# A minibinder for the flagellar protein FliK

The target is FliK from Bacillaceae, a protein that controls the length of the flagellar hook; the sequence here may be just one of its domains. The binding site consists of strands and the loops around them. The binder, 79 residues long, pairs its second strand with a target strand and rests two helices alongside. All structures and binding effects described here are computed, not measured.

Target sequence: MSCCPEPQIVTVTTCNTFNTDQAAGDTPPGPVLIFSQATGSPSGYVTLTNFNASGDDANVSTDSTGLNIIATANPDNSVTVYVESLQELYVFSSTTGIQVLGQVTVQAIQTSRP

Starting binder: SAEVVRRSREFQEAVVRLNASASDEDALEVVRANARLAEAIQESAGGRAILRRQEASIRREGGSMTVTIHNEFDFLRLN

This is the structural model for those sequences.
């Protein structure tokens, strides 16, 4: 029936959990890729949740070397940041060999268009 | 990784189609494309990533659709 669907607001949320003991200075590269979105880079909210069982702070960066950190969370804490251009997100422990467990939640904001 | 970039592009293209159609079929394709992307992320880690679980839900409420995707990664030092 509907060859012309009505506009709707569409939200795509990804929740990627992590478990890593790697930090920014490690070799091979310590920050681990946890989220990737190709060109077309929507804005959205990124929430880093660091679980109570973690031994140190967890970090999220937009680069593979951990230089552009957008969020840092203590164990048993969450941090939400707004990101203008979602592309790649990397997660890492503040200290080599100390395990962090948590999740990165990305809620990209996009609108449905005919 | 070239594979991650390729799967990321496929995921974004599926999202663009879903934004245009808001159809269940396109929502399922977003889920599938993300599953392939998560697998590529696992493979890009050179054996140091385990993708333990993948889940998804599609929810309609009023004039909105929400696709929620959950991927569980362990990034272990394997040497």
């Amino acid at each position: 029936m509907s060859c012309c669907p009505e506009p709707q607001i569409v939200t795509v949320t990804t929740c990627n959990t992590f478990n890593t003991d790697q930090a920014a200075g490690d070799t091979p590269p310590g920050p681990v890729l946890i989220f990737s979105q190709a060109t077309g880079s929507p804005s959205g909210y990124v929430t880093l949740t660091n679980f109570n069982a973690s031994g140190d702070d967890a970090n999220v960066s937009t680069d593979s070397t951990g230089l552009n950190i957008i969020a840092t969370a203590n164990p048993d804490n969450s941090v939400t940041v707004y990101v203008e251009s979602l592309q790649e997100l990397y997660v890492f422990s503040s200290t080599t060999g100390i395990q962090v467990l948590g999740q990165v939640t990305v809620q990209a904001i996009q609108t449905s268009r005919p | 990784s070239a594979e991650v970039v390729r799967r990321s592009r496929e995921f974004q293209e599926a999202v663009v189609r879903l934004n245009a159609s808001a159809s269940d079929e396109d929502a399922l394709e977003v889920v599938r494309a993300n599953a392939r992307l998560a697998e590529a992320i696992q493979e890009s880690a050179g054996g140091r990533a385990i993708l333990r679980r993948q889940e998804a839900s599609i929810r309609r409420e009023g004039g909105s659709m929400t696709v929620t995707i959950h991927n569980e990664f362990d990034f272990l030092r394997l040497n």

Each round alters the incumbent, the best binder so far.

## The first helix and the paired strand

Is N to L at position 19 likely to strengthen binding? In the binder's first helix, N19 hydrogen-bonds to target Q110 and rests against Q110 and T111.

Prediction: No, it probably weakens it. Leucine touches target V10 and Q110 but cannot form the hydrogen bond, which may explain the cost. The incumbent stays.

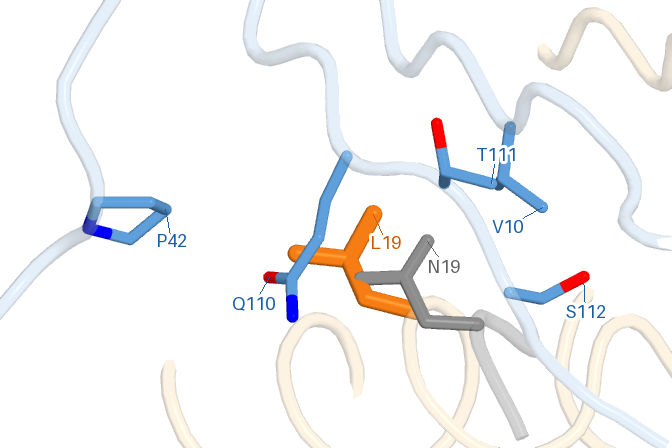
N to L at position 19 near target V10, Q110 and T111, with the old side chain gray, the new one orange and target residues blue. Dashes in these pictures mark polar contacts in a single prediction; the discussion ignores those that don't recur across predictions.

Does F to Y at position 73 reduce binding? On the paired strand, binder F73 lies against target N16 and I34 and makes backbone hydrogen bonds with T17 and N19.

Prediction: No, binding holds. Tyrosine loses the contact with target N16 but keeps I34 and the backbone bonds, so the ring apparently still does its job. The change is not kept.

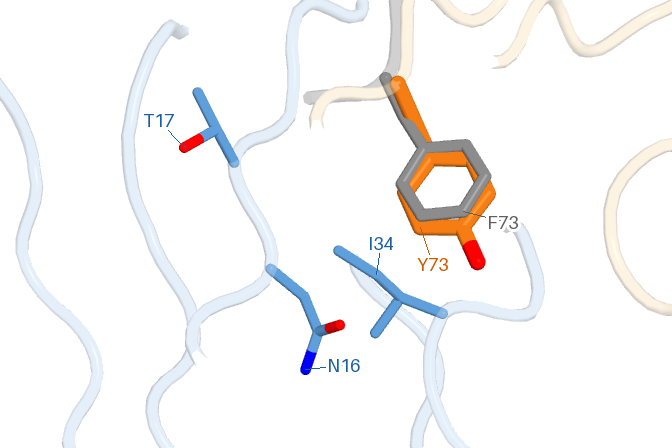
F to Y at position 73, with target N16, T17 and I34.

How does N to Y at position 71 affect binding? Binder N71 pairs its backbone with target C15 and T17 and also hydrogen-bonds to N16.

Prediction: It erodes binding severely, and the change is dropped. The modelled complex is too uncertain to read contacts from. A bulky ring may simply not fit where the small amide sits.

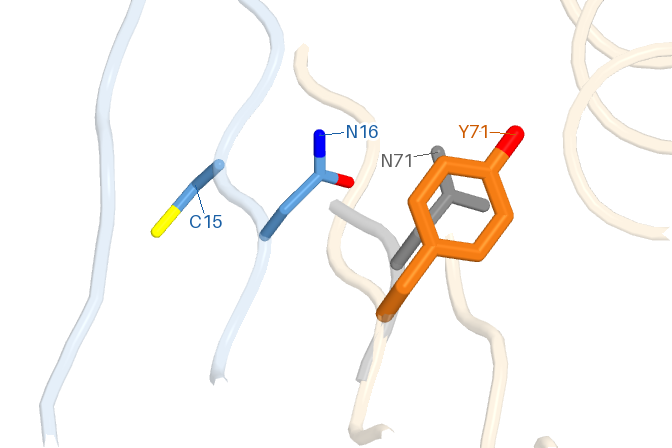
N to Y at position 71, with target C15 and N16.

With F to H at position 11 and D to E at position 74, how does the variant compare with the incumbent? Binder F11, in the first helix, only grazes target V12, S36 and Q37, while strand residue D74 brushes target N19.

Prediction: It binds about as well, and neither change is kept. Histidine hardly reaches target Q37, and the longer glutamate settles against target N19. Binder Q12 and I69 each lose some packing, so small gains and losses may cancel.

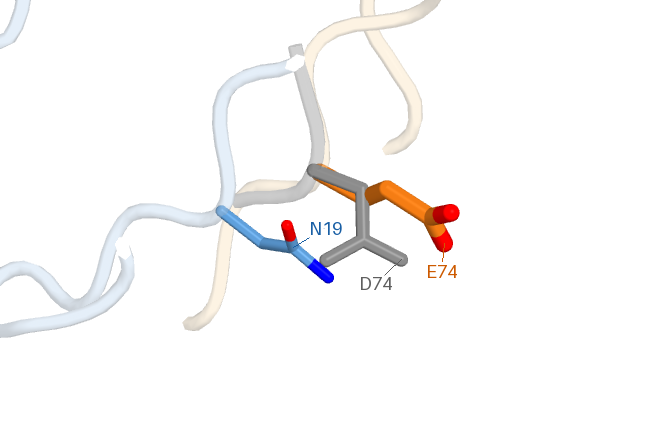
D to E at position 74, with target N19.

## The strand near target I34

Are H to Q at position 70 and F to L at position 73 likely to strengthen binding? Binder H70 lies on target C15 and T17, and F73 on target N16 and I34.

Prediction: No, they probably weaken it, and both are dropped. Glutamine only skims target C15, while leucine retains just a backbone bond to T17. Losing the rings' packing plausibly hurts, though the cost cannot be split between them.

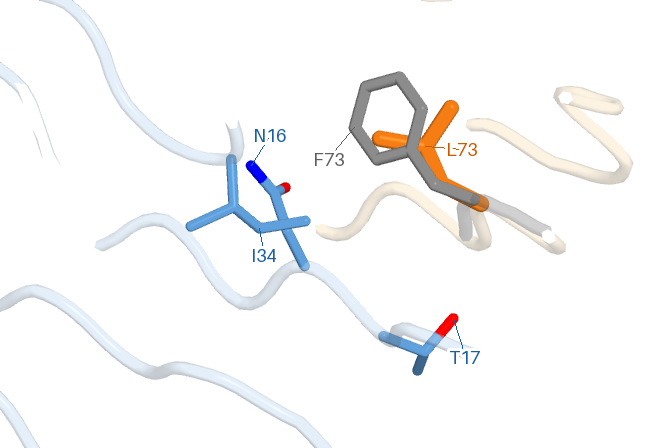
F to L at position 73, with target N16, T17 and I34.

Does F to T at position 75 reduce binding? Binder F75 nestles among target F18, T20, V32 and I34 and pairs its backbone with target N19.

Prediction: Yes, it reduces it, so F75 stays. The backbone pairing survives and binder D74 gains a hydrogen bond to target N19, but the side-chain packing vanishes. Threonine seems too small and polar to cover this largely hydrophobic patch.

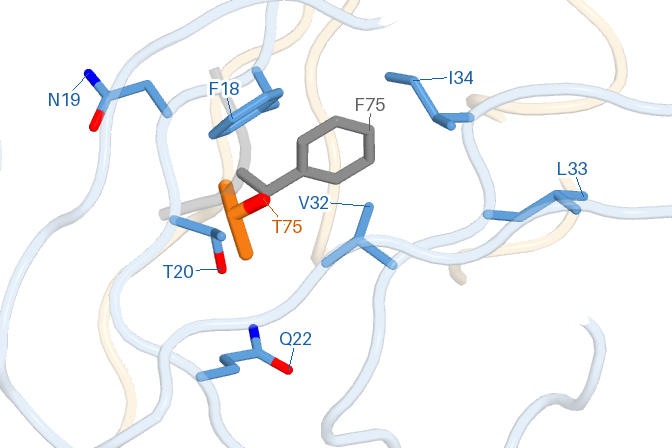
F to T at position 75, with target F18, T20, V32 and I34.

What does F to M at position 73 do to binding? The binder's ring here covers target N16 and I34, with its backbone bonded to T17 and N19.

Prediction: It erodes binding sharply, and the incumbent stands. Methionine makes only glancing contact with target T17, F18 and N19, and binder F75 loses most of its packing too. Since tyrosine is tolerated, a rigid aromatic ring may be what seats this stretch of strand.

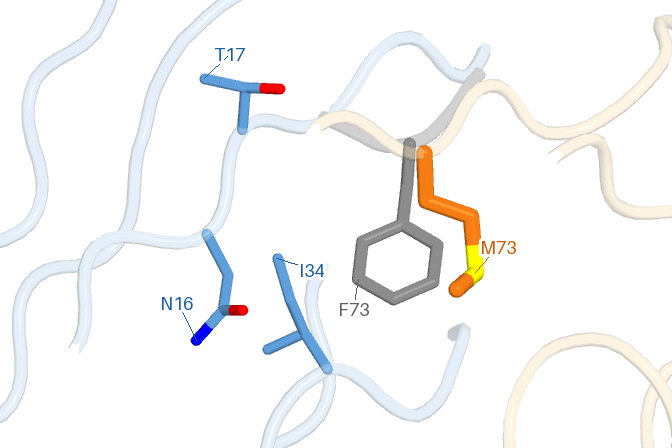
F to M at position 73, with target N16, T17 and I34.

## The second helix and the strand from target I9 to T17

How does a variant with I to L at position 41 and M to P at position 65 compare with the incumbent? Binder I41, in the second helix, touches target L33, and M65 makes backbone hydrogen bonds with target I9 and T11.

Prediction: It binds more weakly and is set aside. Leucine still meets target L33, but proline touches V10 and loses the strand pairing. Lacking a backbone NH, proline is the likelier cause, although it is not tried alone.

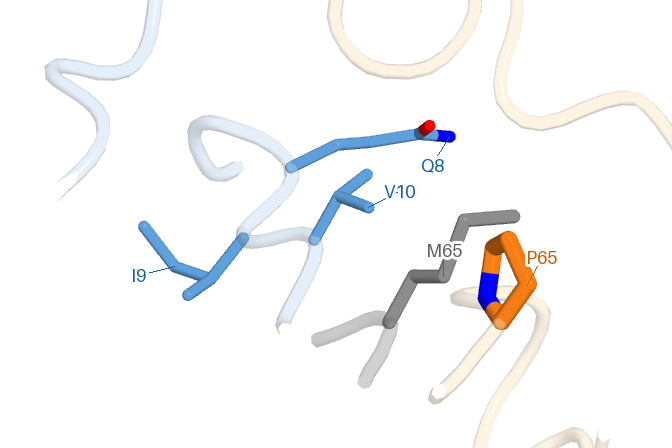
M to P at position 65, with target Q8, I9 and V10.

Is N to Q at position 71 likely to strengthen binding? Binder N71 hydrogen-bonds to target N16, between its backbone bonds to C15 and T17.

Prediction: No, it probably weakens it greatly, and N71 stays. No reliable arrangement of the complex emerges. Glutamine carries the same amide one carbon farther out, so length may matter as much as polarity.

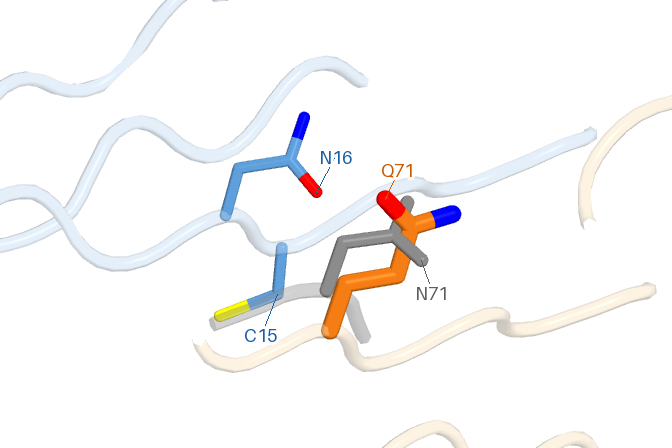
N to Q at position 71, with target C15 and N16.

Does I to V at position 69 reduce binding? Binder I69 rests on target T14 and pairs its backbone with T13 and C15.

Prediction: No, binding holds. Valine keeps all these contacts, presumably because it is also branched, hydrophobic and comfortable in a strand. The incumbent is unchanged.

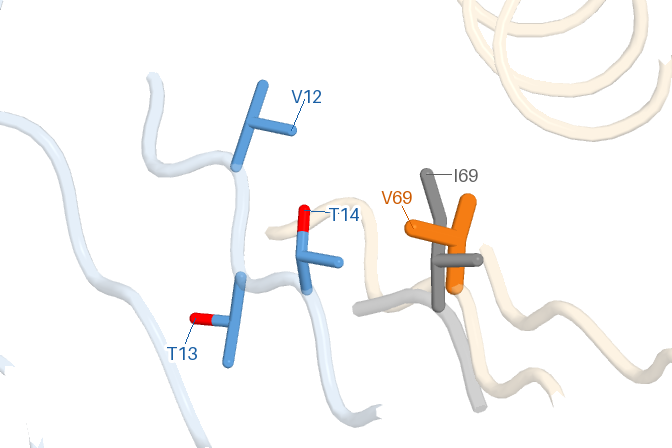
I to V at position 69, with target V12, T13 and T14.

Briefly, how does M to Q at position 65 affect binding? Binder M65 holds target I9 and T11 through its backbone.

Prediction: It leaves binding much as it is, and the change is not adopted. Glutamine preserves the pairing that proline loses, suggesting that the backbone matters more here than the side chain.

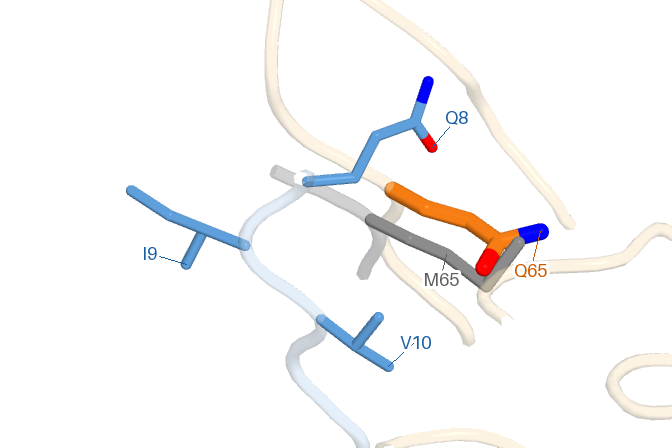
M to Q at position 65, with target Q8, I9 and V10.

## The loops, helices and strand together

With V to N at position 15 and G to Q at position 63, how does the variant compare with the incumbent? Binder V15, in the first helix, touches target Q110, and loop residue G63 pairs its backbone with target I9.

Prediction: It binds more tightly and becomes the incumbent, carrying both changes forward. Asparagine sits only loosely near target V12, Q37 and Q110. Glutamine keeps the bond to I9 and reaches target E6, while binder F11 settles on target Q37. The added contacts may help, but neither change can be credited alone.

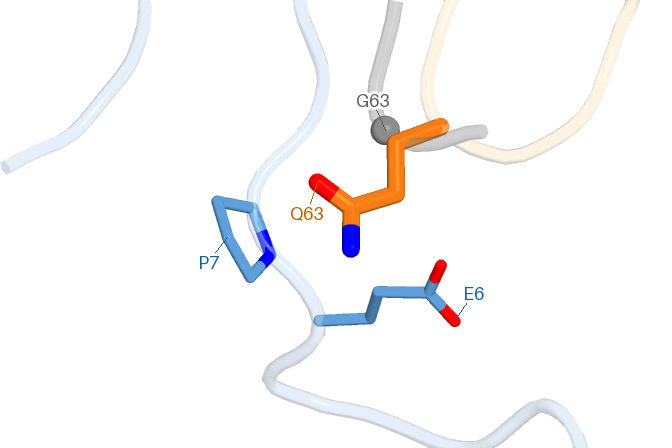
G to Q at position 63, with target E6 and P7.

Are L to K at position 18 and R to K at position 77 likely to strengthen binding? Binder L18, in the first helix, lies against target V10, and loop residue R77 forms a salt bridge with target D21.

Prediction: No, they probably weaken it greatly, and both are dropped. The binder's placement becomes uncertain. A charge beside hydrophobic target V10 could be costly, as could lysine's shorter reach toward D21; the two effects cannot be separated.

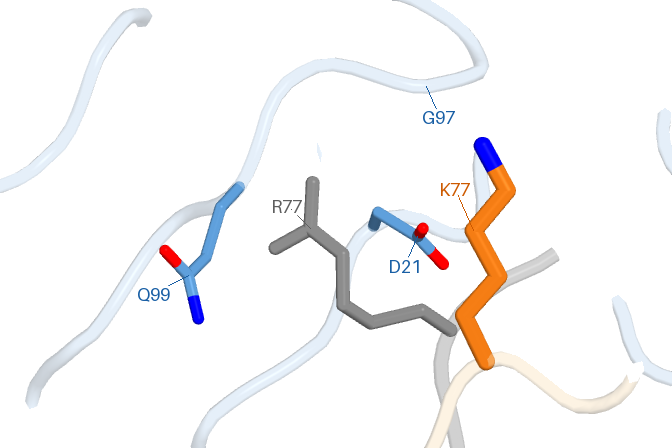
R to K at position 77, with target D21, G97 and Q99.

Do S to T at position 8 and I to H at position 41 reduce binding? In the binder's helices, S8 sits against target S36 and Q37, and I41 against target L33 and F35.

Prediction: Yes, they reduce it sharply, and neither is kept. Threonine hydrogen-bonds to target S36 but leaves Q37, and histidine touches only L33. Binder V4 and L37 also lose their contacts, suggesting that one or both changes unseat the helices.

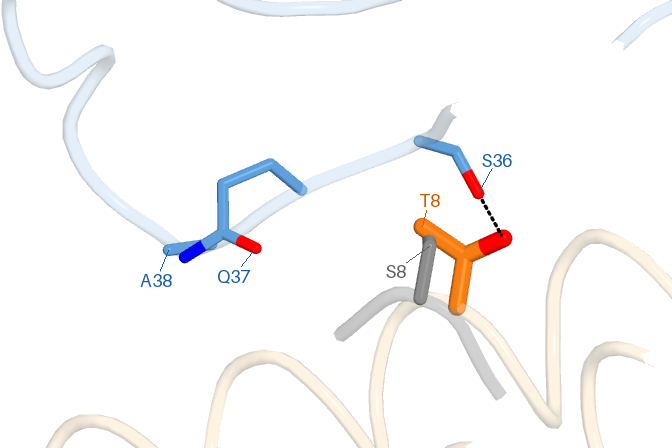
S to T at position 8, with target S36, Q37 and A38.

How does N to Q at position 71 affect binding in the present incumbent? Binder N71 still bonds to target N16 and pairs with C15 and T17.

Prediction: It erodes binding severely, so N71 remains. The backbone pairing persists, but the bond to target N16 disappears, and binder F73 loses its packing on N16 and I34. The longer side chain seems to disturb its neighbour as well as miss its own partner.

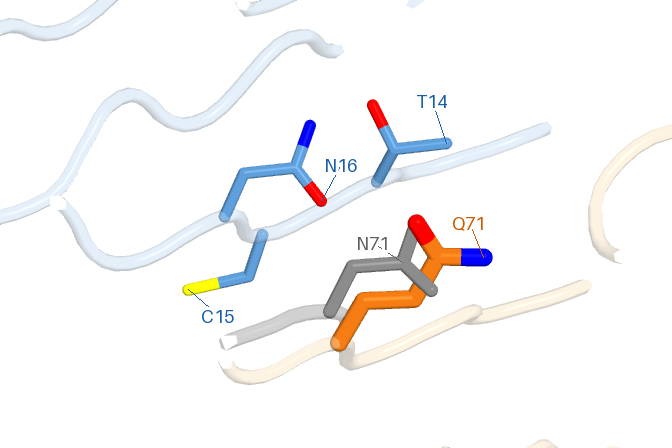
N to Q at position 71, with target T14, C15 and N16.

How does the variant with R to T at position 48 compare with the incumbent? In a binder loop, R48 hydrogen-bonds to target Q22 and leans on P28.

Prediction: It binds more tightly and becomes the incumbent. Threonine makes no lasting contact with the target. However, binder F75 regains target F18 and adds a backbone bond to D21, while binder R77 reaches target G25. Removing the long arginine may give the binder's tail room to settle against this target loop.

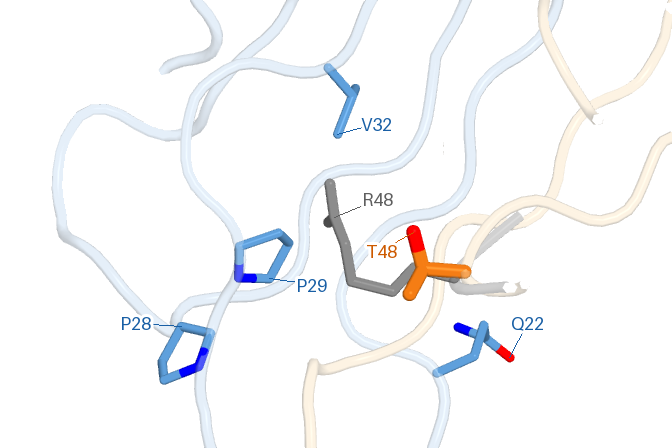
R to T at position 48, with target Q22, P28, P29 and V32.

## What the target asks of a binder

The best design combines V to N at position 15, T in place of R at position 48, and G to Q at position 63. It is predicted to bind far better than the start, and its modelled interface is well defined.

Final binder: SAEVVRRSREFQEANVRLNASASDEDALEVVRANARLAEAIQESAGGTAILRRQEASIRREGQSMTVTIHNEFDFLRLN

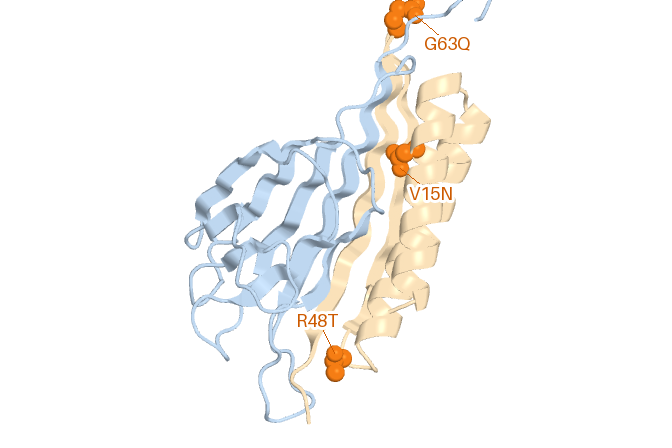
The whole final complex, with the target pale blue, the binder pale orange and side chains that differ from the start as orange spheres.

The predictions favor unbroken backbone pairing from binder position 63 to 75, running along the target from I9 to Q22. On that strand they favor asparagine at 71 for target N16, an aromatic ring at 73 over target I34, and phenylalanine at 75 on the patch around target F18 and V32. Position 69 accepts isoleucine or valine, and 65 methionine or glutamine.

Off the strand, they favor asparagine over leucine at 19, threonine over arginine at 48, and the pairing of N15 with Q63. Binder S8, L18, I41, H70 and R77 seem worth keeping, although each is changed only alongside another residue.

The predictions argue against larger side chains at 71, losing the ring at 73 or 75, and probably proline within the paired strand.